Biochemist: This site on PyrR, the bifunctional pyr operon regulator and uracil phosphoribosyltransferase from a Bacteroidota bacterium, mixes leucines and a tryptophan with charges of both signs. How does a nanobody cover the greasy parts without burying an unpaired charge?

The target is: MERVVAQGDQVGLSLRRMAWQIAERGESFVLVGLEPRGSRLAQWLKALLEGVLQTAIPMGTLDVTLWRDDLHHRRKLRIPRPAHLPFAIEGQRIWLVDDVLYTGRTVRAALDALREWGRPAWVRLAVLVERRGLREFPIVPDCVGFVLDTAPEERVQVLLEPKPLIRLHASYE

The starting nanobody is: QVQLQESGGGLVQPGGSLRLSCAASGTISEFSLLGWYRQAPGKERELVASIFGDGSTSYAESVEGRFTISRDNVKNTLYLQMNSLKPEDTAMYYCRDIFGGSWGQGTQVTVSS

Structural biologist: All structures and effects of sequence changes here are inferred from computer predictions, not measured. Numbering is sequential along each chain, not by an antibody scheme.

In the starting design, our first parent, the binder's CDR3 sets Ile98 and Phe99 against target Trp44, with Phe99 also reaching Gly12 and Leu15. Binder Leu33 and Phe52 meet target Leu48. Salt bridges join binder Asp54 to target Arg16, and binder Arg96 to target Glu161.

Biochemist: What does S29Q/S56E/Y59K do?

Structural biologist: Predicted affinity falls sharply. In the parent, Ser29 hydrogen-bonds to target Asp9, Ser56 rests on target Gly51, and Tyr59 grazes target Glu50. A glutamate near Glu50 may be repelled, but the variant has no reliable pose, so its contacts are unknown.

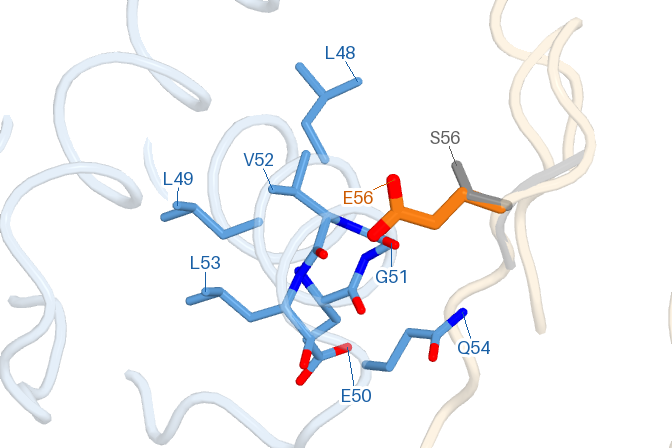
S56E laid onto the parent's pose near target Glu50, Gly51 and Gln54, with the old side chain gray, the new one orange and target residues blue. Dashes in these pictures mark polar contacts in a single prediction; some don't hold up in repeat predictions, and the text doesn't count them.

Biochemist: And S50Y/I98E/G101I?

Structural biologist: The modelled interface deteriorates badly, leaving the nanobody's position uncertain. I98E puts a carboxylate where hydrocarbon meets target Trp44, a plausible desolvation cost. The other changes add bulk where the parent only brushes target Ala47, Pro162 and Lys163.

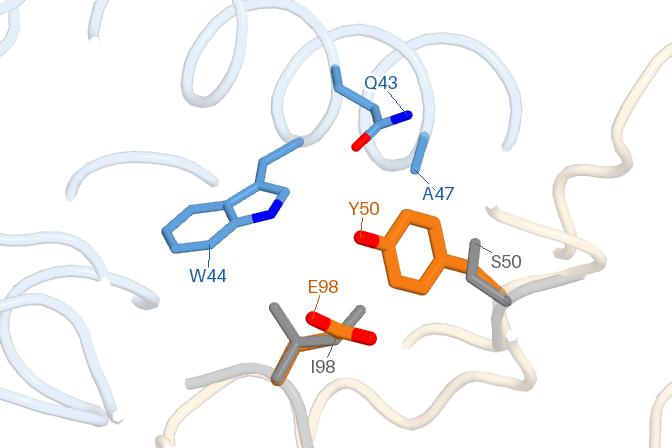
I98E/S50Y on the parent's pose, beside target Gln43, Trp44 and Ala47.

Biochemist: How about T57I/F99W/G101M?

Structural biologist: It is predicted to impair binding severely. Tryptophan may be too large for the space binder Phe99 occupies among target Gly12, Leu15 and Trp44. Binder Thr57 and Gly101 make only glancing contacts, but without a dependable structure their replacements remain suspects too.

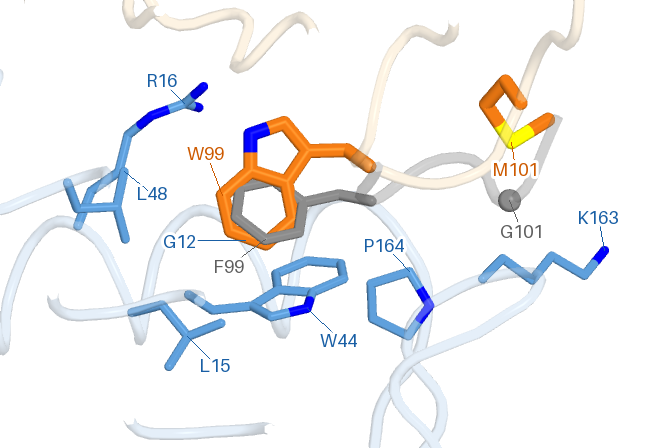
F99W/G101M with target Gly12, Leu15, Trp44 and Lys163.

Biochemist: What happens with D54M/G100K/G101D?

Structural biologist: Predicted affinity drops steeply, and no clear pose emerges. Methionine cannot keep binder Asp54's salt bridge to target Arg16. The CDR3 glycines, lying lightly against target Lys163, also give way to charged residues that may restrict the loop's shape.

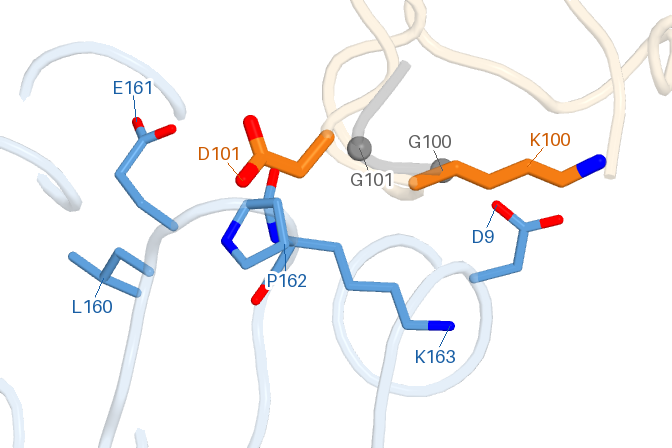
G100K/G101D on the parent's pose, near target Asp9, Glu161 and Lys163.

Biochemist: And L33V/S58L/G100P?

Structural biologist: The modelled interface deteriorates greatly. Binder Ser58 sits on target Ala47 and hydrogen-bonds to Glu50, and leucine has no hydroxyl to offer. Valine shortens the reach toward target Leu48, while proline constrains CDR3. The model is too uncertain to separate these effects.

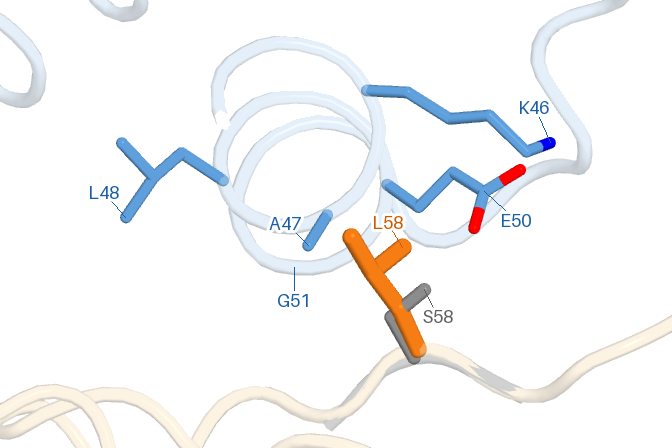
S58L on the parent's pose, by target Ala47 and Glu50.

Biochemist: What about S29G/T57L/S58R?

Structural biologist: Predicted affinity falls far below the parent's. Arginine could in principle pair with target Glu50, but no trustworthy pose supports that. The variant gives up the serine hydroxyls facing target Asp9 and Glu50, which may contribute.

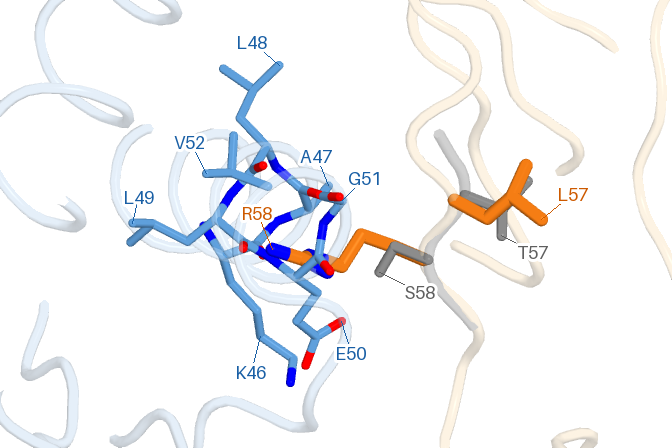
S58R/T57L on the parent's pose, near target Ala47, Glu50 and Gly51.

Biochemist: How does S58K/I98W/F99Y fare?

Structural biologist: It is predicted to impair binding heavily. The parent's Ile98 and Phe99 already lie against target Trp44, so enlarging both may crowd it, while lysine may overshoot the serine's partner, target Glu50. That is inference, since the new arrangement is unresolved.

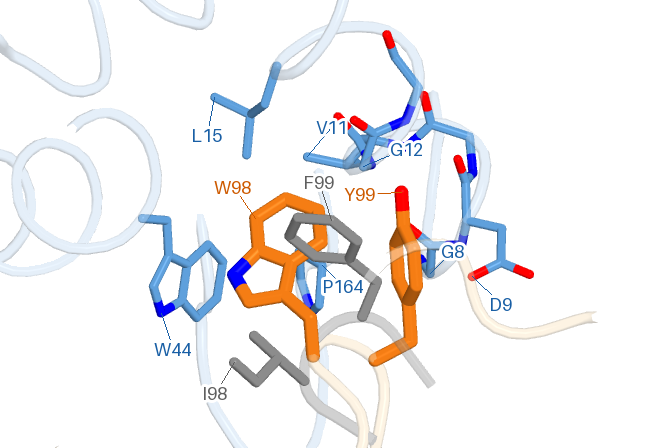
F99Y/I98W on the parent's pose, with target Gly12, Leu15 and Trp44.

Biochemist: And D54N/I98V/F99Y?

Structural biologist: Conservative as these changes are, the modelled interface deteriorates drastically and loses its definition. Asparagine removes the charge facing target Arg16, valine offers target Trp44 less surface, and tyrosine brings a hydroxyl to a largely nonpolar patch. Small costs may be adding up.

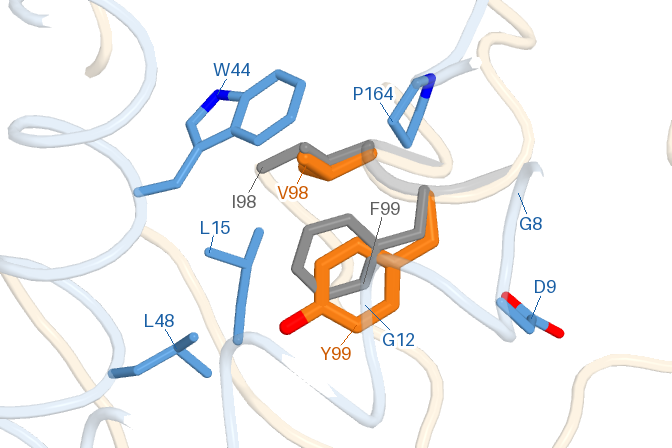
F99Y/I98V on the parent's pose, beside target Gly12, Leu15 and Trp44.

Biochemist: What comes of L33I/R96H/G100W?

Structural biologist: A large fall in predicted affinity, with no settled pose. The parent's Arg96 pairs with target Glu161 and hydrogen-bonds to the backbone of Pro162. Histidine, shorter and mostly neutral, probably cannot do both. Altered branching at binder position 33 and bulk at 100 could also matter.

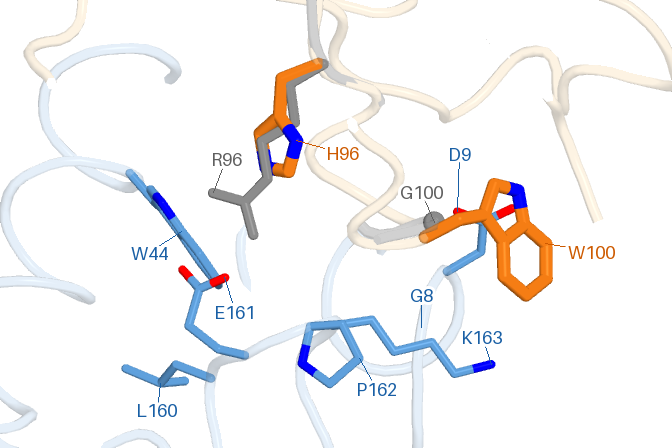
R96H/G100W on the parent's pose, near target Asp9, Glu161 and Pro162.

Biochemist: What about L33F/F52K/G100L?

Structural biologist: The modelled interface deteriorates severely. Binder Leu33 and Phe52 both cover target Leu48, and Phe52 also leans on target Arg16. Lysine would bring positive charge near that arginine, and the other changes add bulk, though the variant cannot be placed reliably.

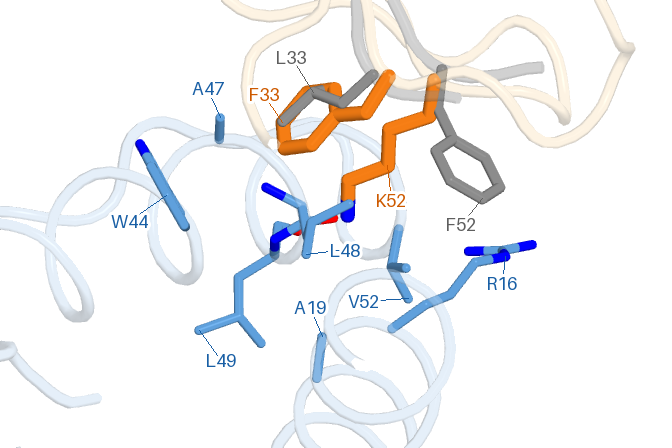
F52K/L33F on the parent's pose, with target Arg16, Trp44 and Leu48.

Biochemist: And S56H/R96F?

Structural biologist: Predicted affinity falls a long way, and the new contacts are unclear. Phenylalanine cannot reproduce the arginine's polar bonds to target Glu161 and Pro162. Histidine may also fit poorly where the binder's small Ser56 approaches target Gly51.

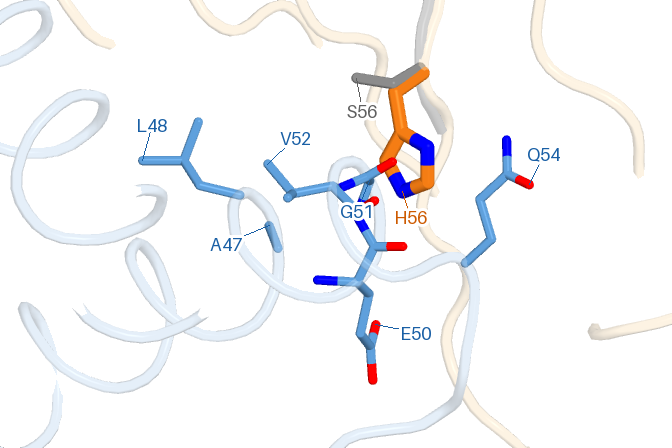
S56H on the parent's pose, by target Glu50, Gly51 and Gln54.

Biochemist: How does S56H/S58Y/R96N compare with the parent?

Structural biologist: It is predicted to impair binding greatly. Rings replace the serines lying against the target helix at Ala47 and Gly51, and asparagine lacks the charge to pair with target Glu161. With no credible pose, none can be singled out.

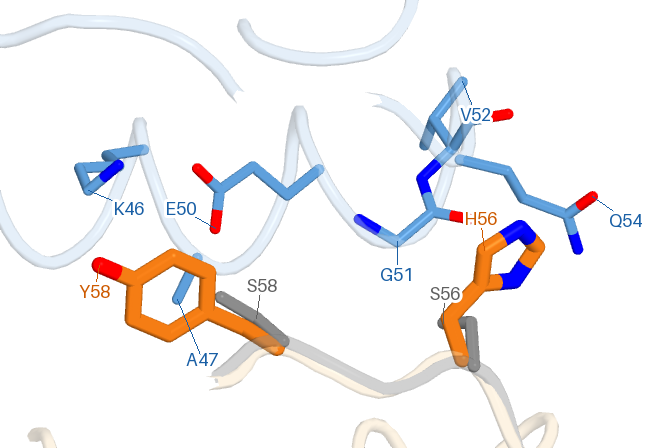
S58Y/S56H on the parent's pose, along target Ala47, Glu50 and Gly51.

Biochemist: What does L33Y/S58I/G100T give?

Structural biologist: A major deterioration of the modelled interface, whose geometry becomes uncertain. Isoleucine's side chain cannot hydrogen-bond to target Glu50, tyrosine may crowd target Leu48, and threonine could stiffen CDR3.

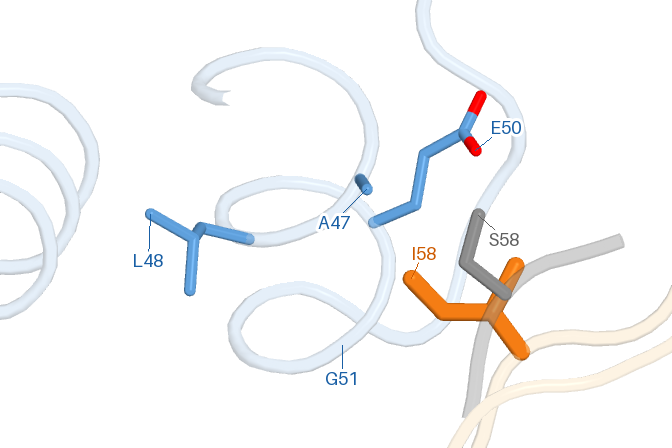
S58I with target Ala47, Leu48, Glu50 and Gly51.

Biochemist: And T57K/R96W?

Structural biologist: Predicted affinity plunges, so the starting design is still the parent. Binder Thr57 only skims target Glu50 and Gly51, making the loss of Arg96's polar bonds the likelier cause. However, the pose is unreliable and neither change appears alone.

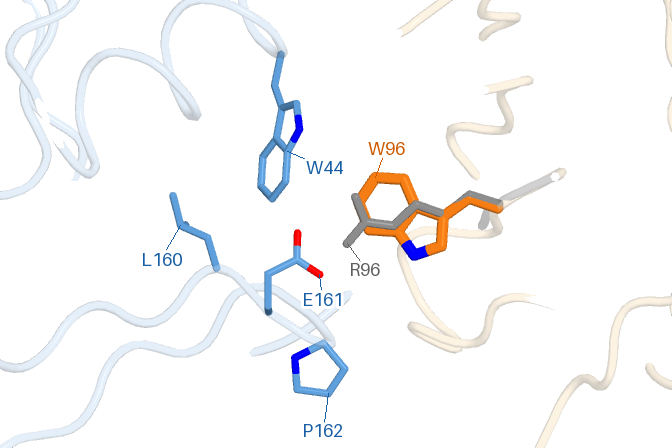
R96W on the parent's pose, near target Trp44, Glu161 and Pro162.

Biochemist: What happens with F52D/S56G?

Structural biologist: Predicted affinity rises, and this variant becomes the parent. The local contacts don't explain it. Binder Phe52's packing against target Arg16 and Leu48 gives way to Asp52's faint contact with Arg16 and Gly51, and binder Gly56 hardly reaches Gly51. Elsewhere, the binder's framework Glu44 gains a salt bridge to target Arg81. Perhaps the smaller residues let the nanobody settle differently, but neither change can take the credit alone.

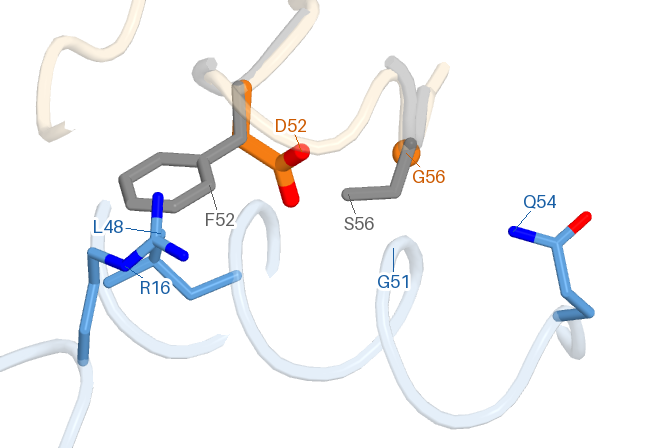
F52D/S56G with target Arg16, Leu48, Gly51 and Gln54.

Biochemist: And F31L/D52L/G56S on that parent?

Structural biologist: The modelled interface improves, and these changes are kept. Where binder Phe31 lies against target Leu13, Leu31 rests on target Arg16 and hydrogen-bonds to it through the backbone. Binder Leu52 restores nonpolar contact with target Leu48, plausibly a better match than aspartate, with less bulk than phenylalanine. The returning Ser56 now hydrogen-bonds to target Gln54.

Further away, binder Leu33 gains packing against target Trp44, binder Tyr37 hydrogen-bonds to that tryptophan, and binder Glu44 adds a salt bridge to target Arg40. The bridges from binder Asp54 to target Arg16 and binder Arg96 to target Glu161 are lost, so the gain seems to reflect a wider rearrangement.

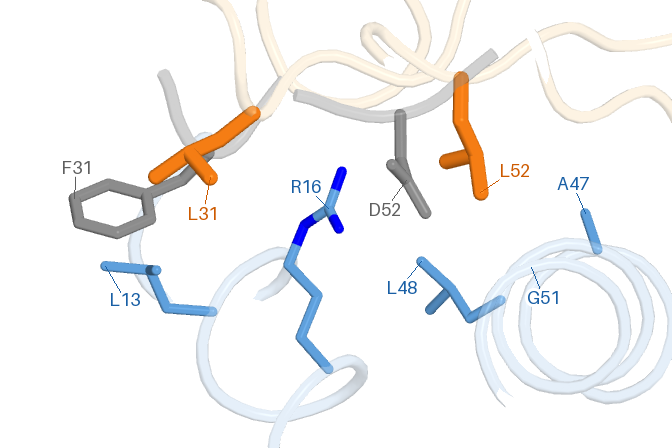
F31L/D52L with target Leu13, Arg16 and Leu48.

Biochemist: Which design is best overall?

Structural biologist: The one with those changes: QVQLQESGGGLVQPGGSLRLSCAASGTISELSLLGWYRQAPGKERELVASILGDGSTSYAESVEGRFTISRDNVKNTLYLQMNSLKPEDTAMYYCRDIFGGSWGQGTQVTVSS

Its predicted affinity is far above the starting design's, and its interface is modelled with confidence. Because Ser56 is restored, the net difference is just F31L/F52L.

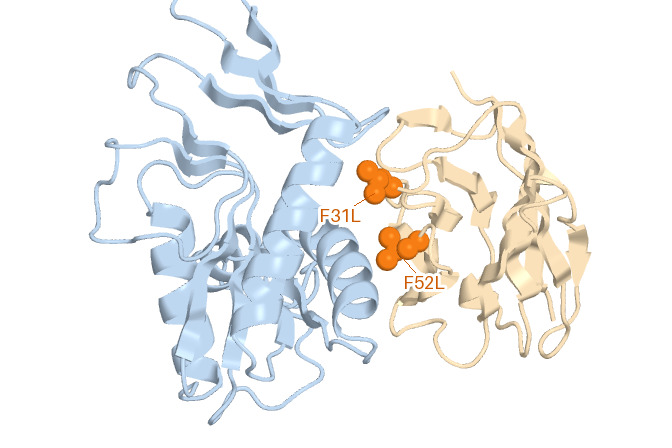
The final complex, with the target pale blue, the binder pale orange and the side chains changed by F31L/F52L as orange spheres.

Biochemist: So what does this target want from a binder?

Structural biologist: The predictions favor moderately sized nonpolar side chains over its helices. Binder Leu33, Ile98 and Phe99 gather around target Trp44, Leu52 covers target Leu48, and Leu31 lies on target Arg16. Small hydroxyl residues suit binder positions 56 and 58, which bond to target Gln54 and Glu50 respectively. Binder position 96 appears to want a long hydrogen-bond donor, since arginine reaches the backbone of target Leu160 and Pro162 even without its salt bridge.

The binder's framework contributes too. Its acidic Glu44 pairs with target Arg40 and Arg81, Tyr37 bonds to target Trp44, Glu61 bonds to target His84, Leu47 meets target Gln43, and Trp103 lies along target Glu161 and Pro162.

What to avoid is less certain, because every change comes in combination. The predictions disfavor variants that replace binder Arg96, alter Leu33, Ile98 or Phe99, enlarge Ser56 or Ser58, or add side chains at Gly100 and Gly101. They favor keeping those residues, with leucine in place of phenylalanine at binder positions 31 and 52.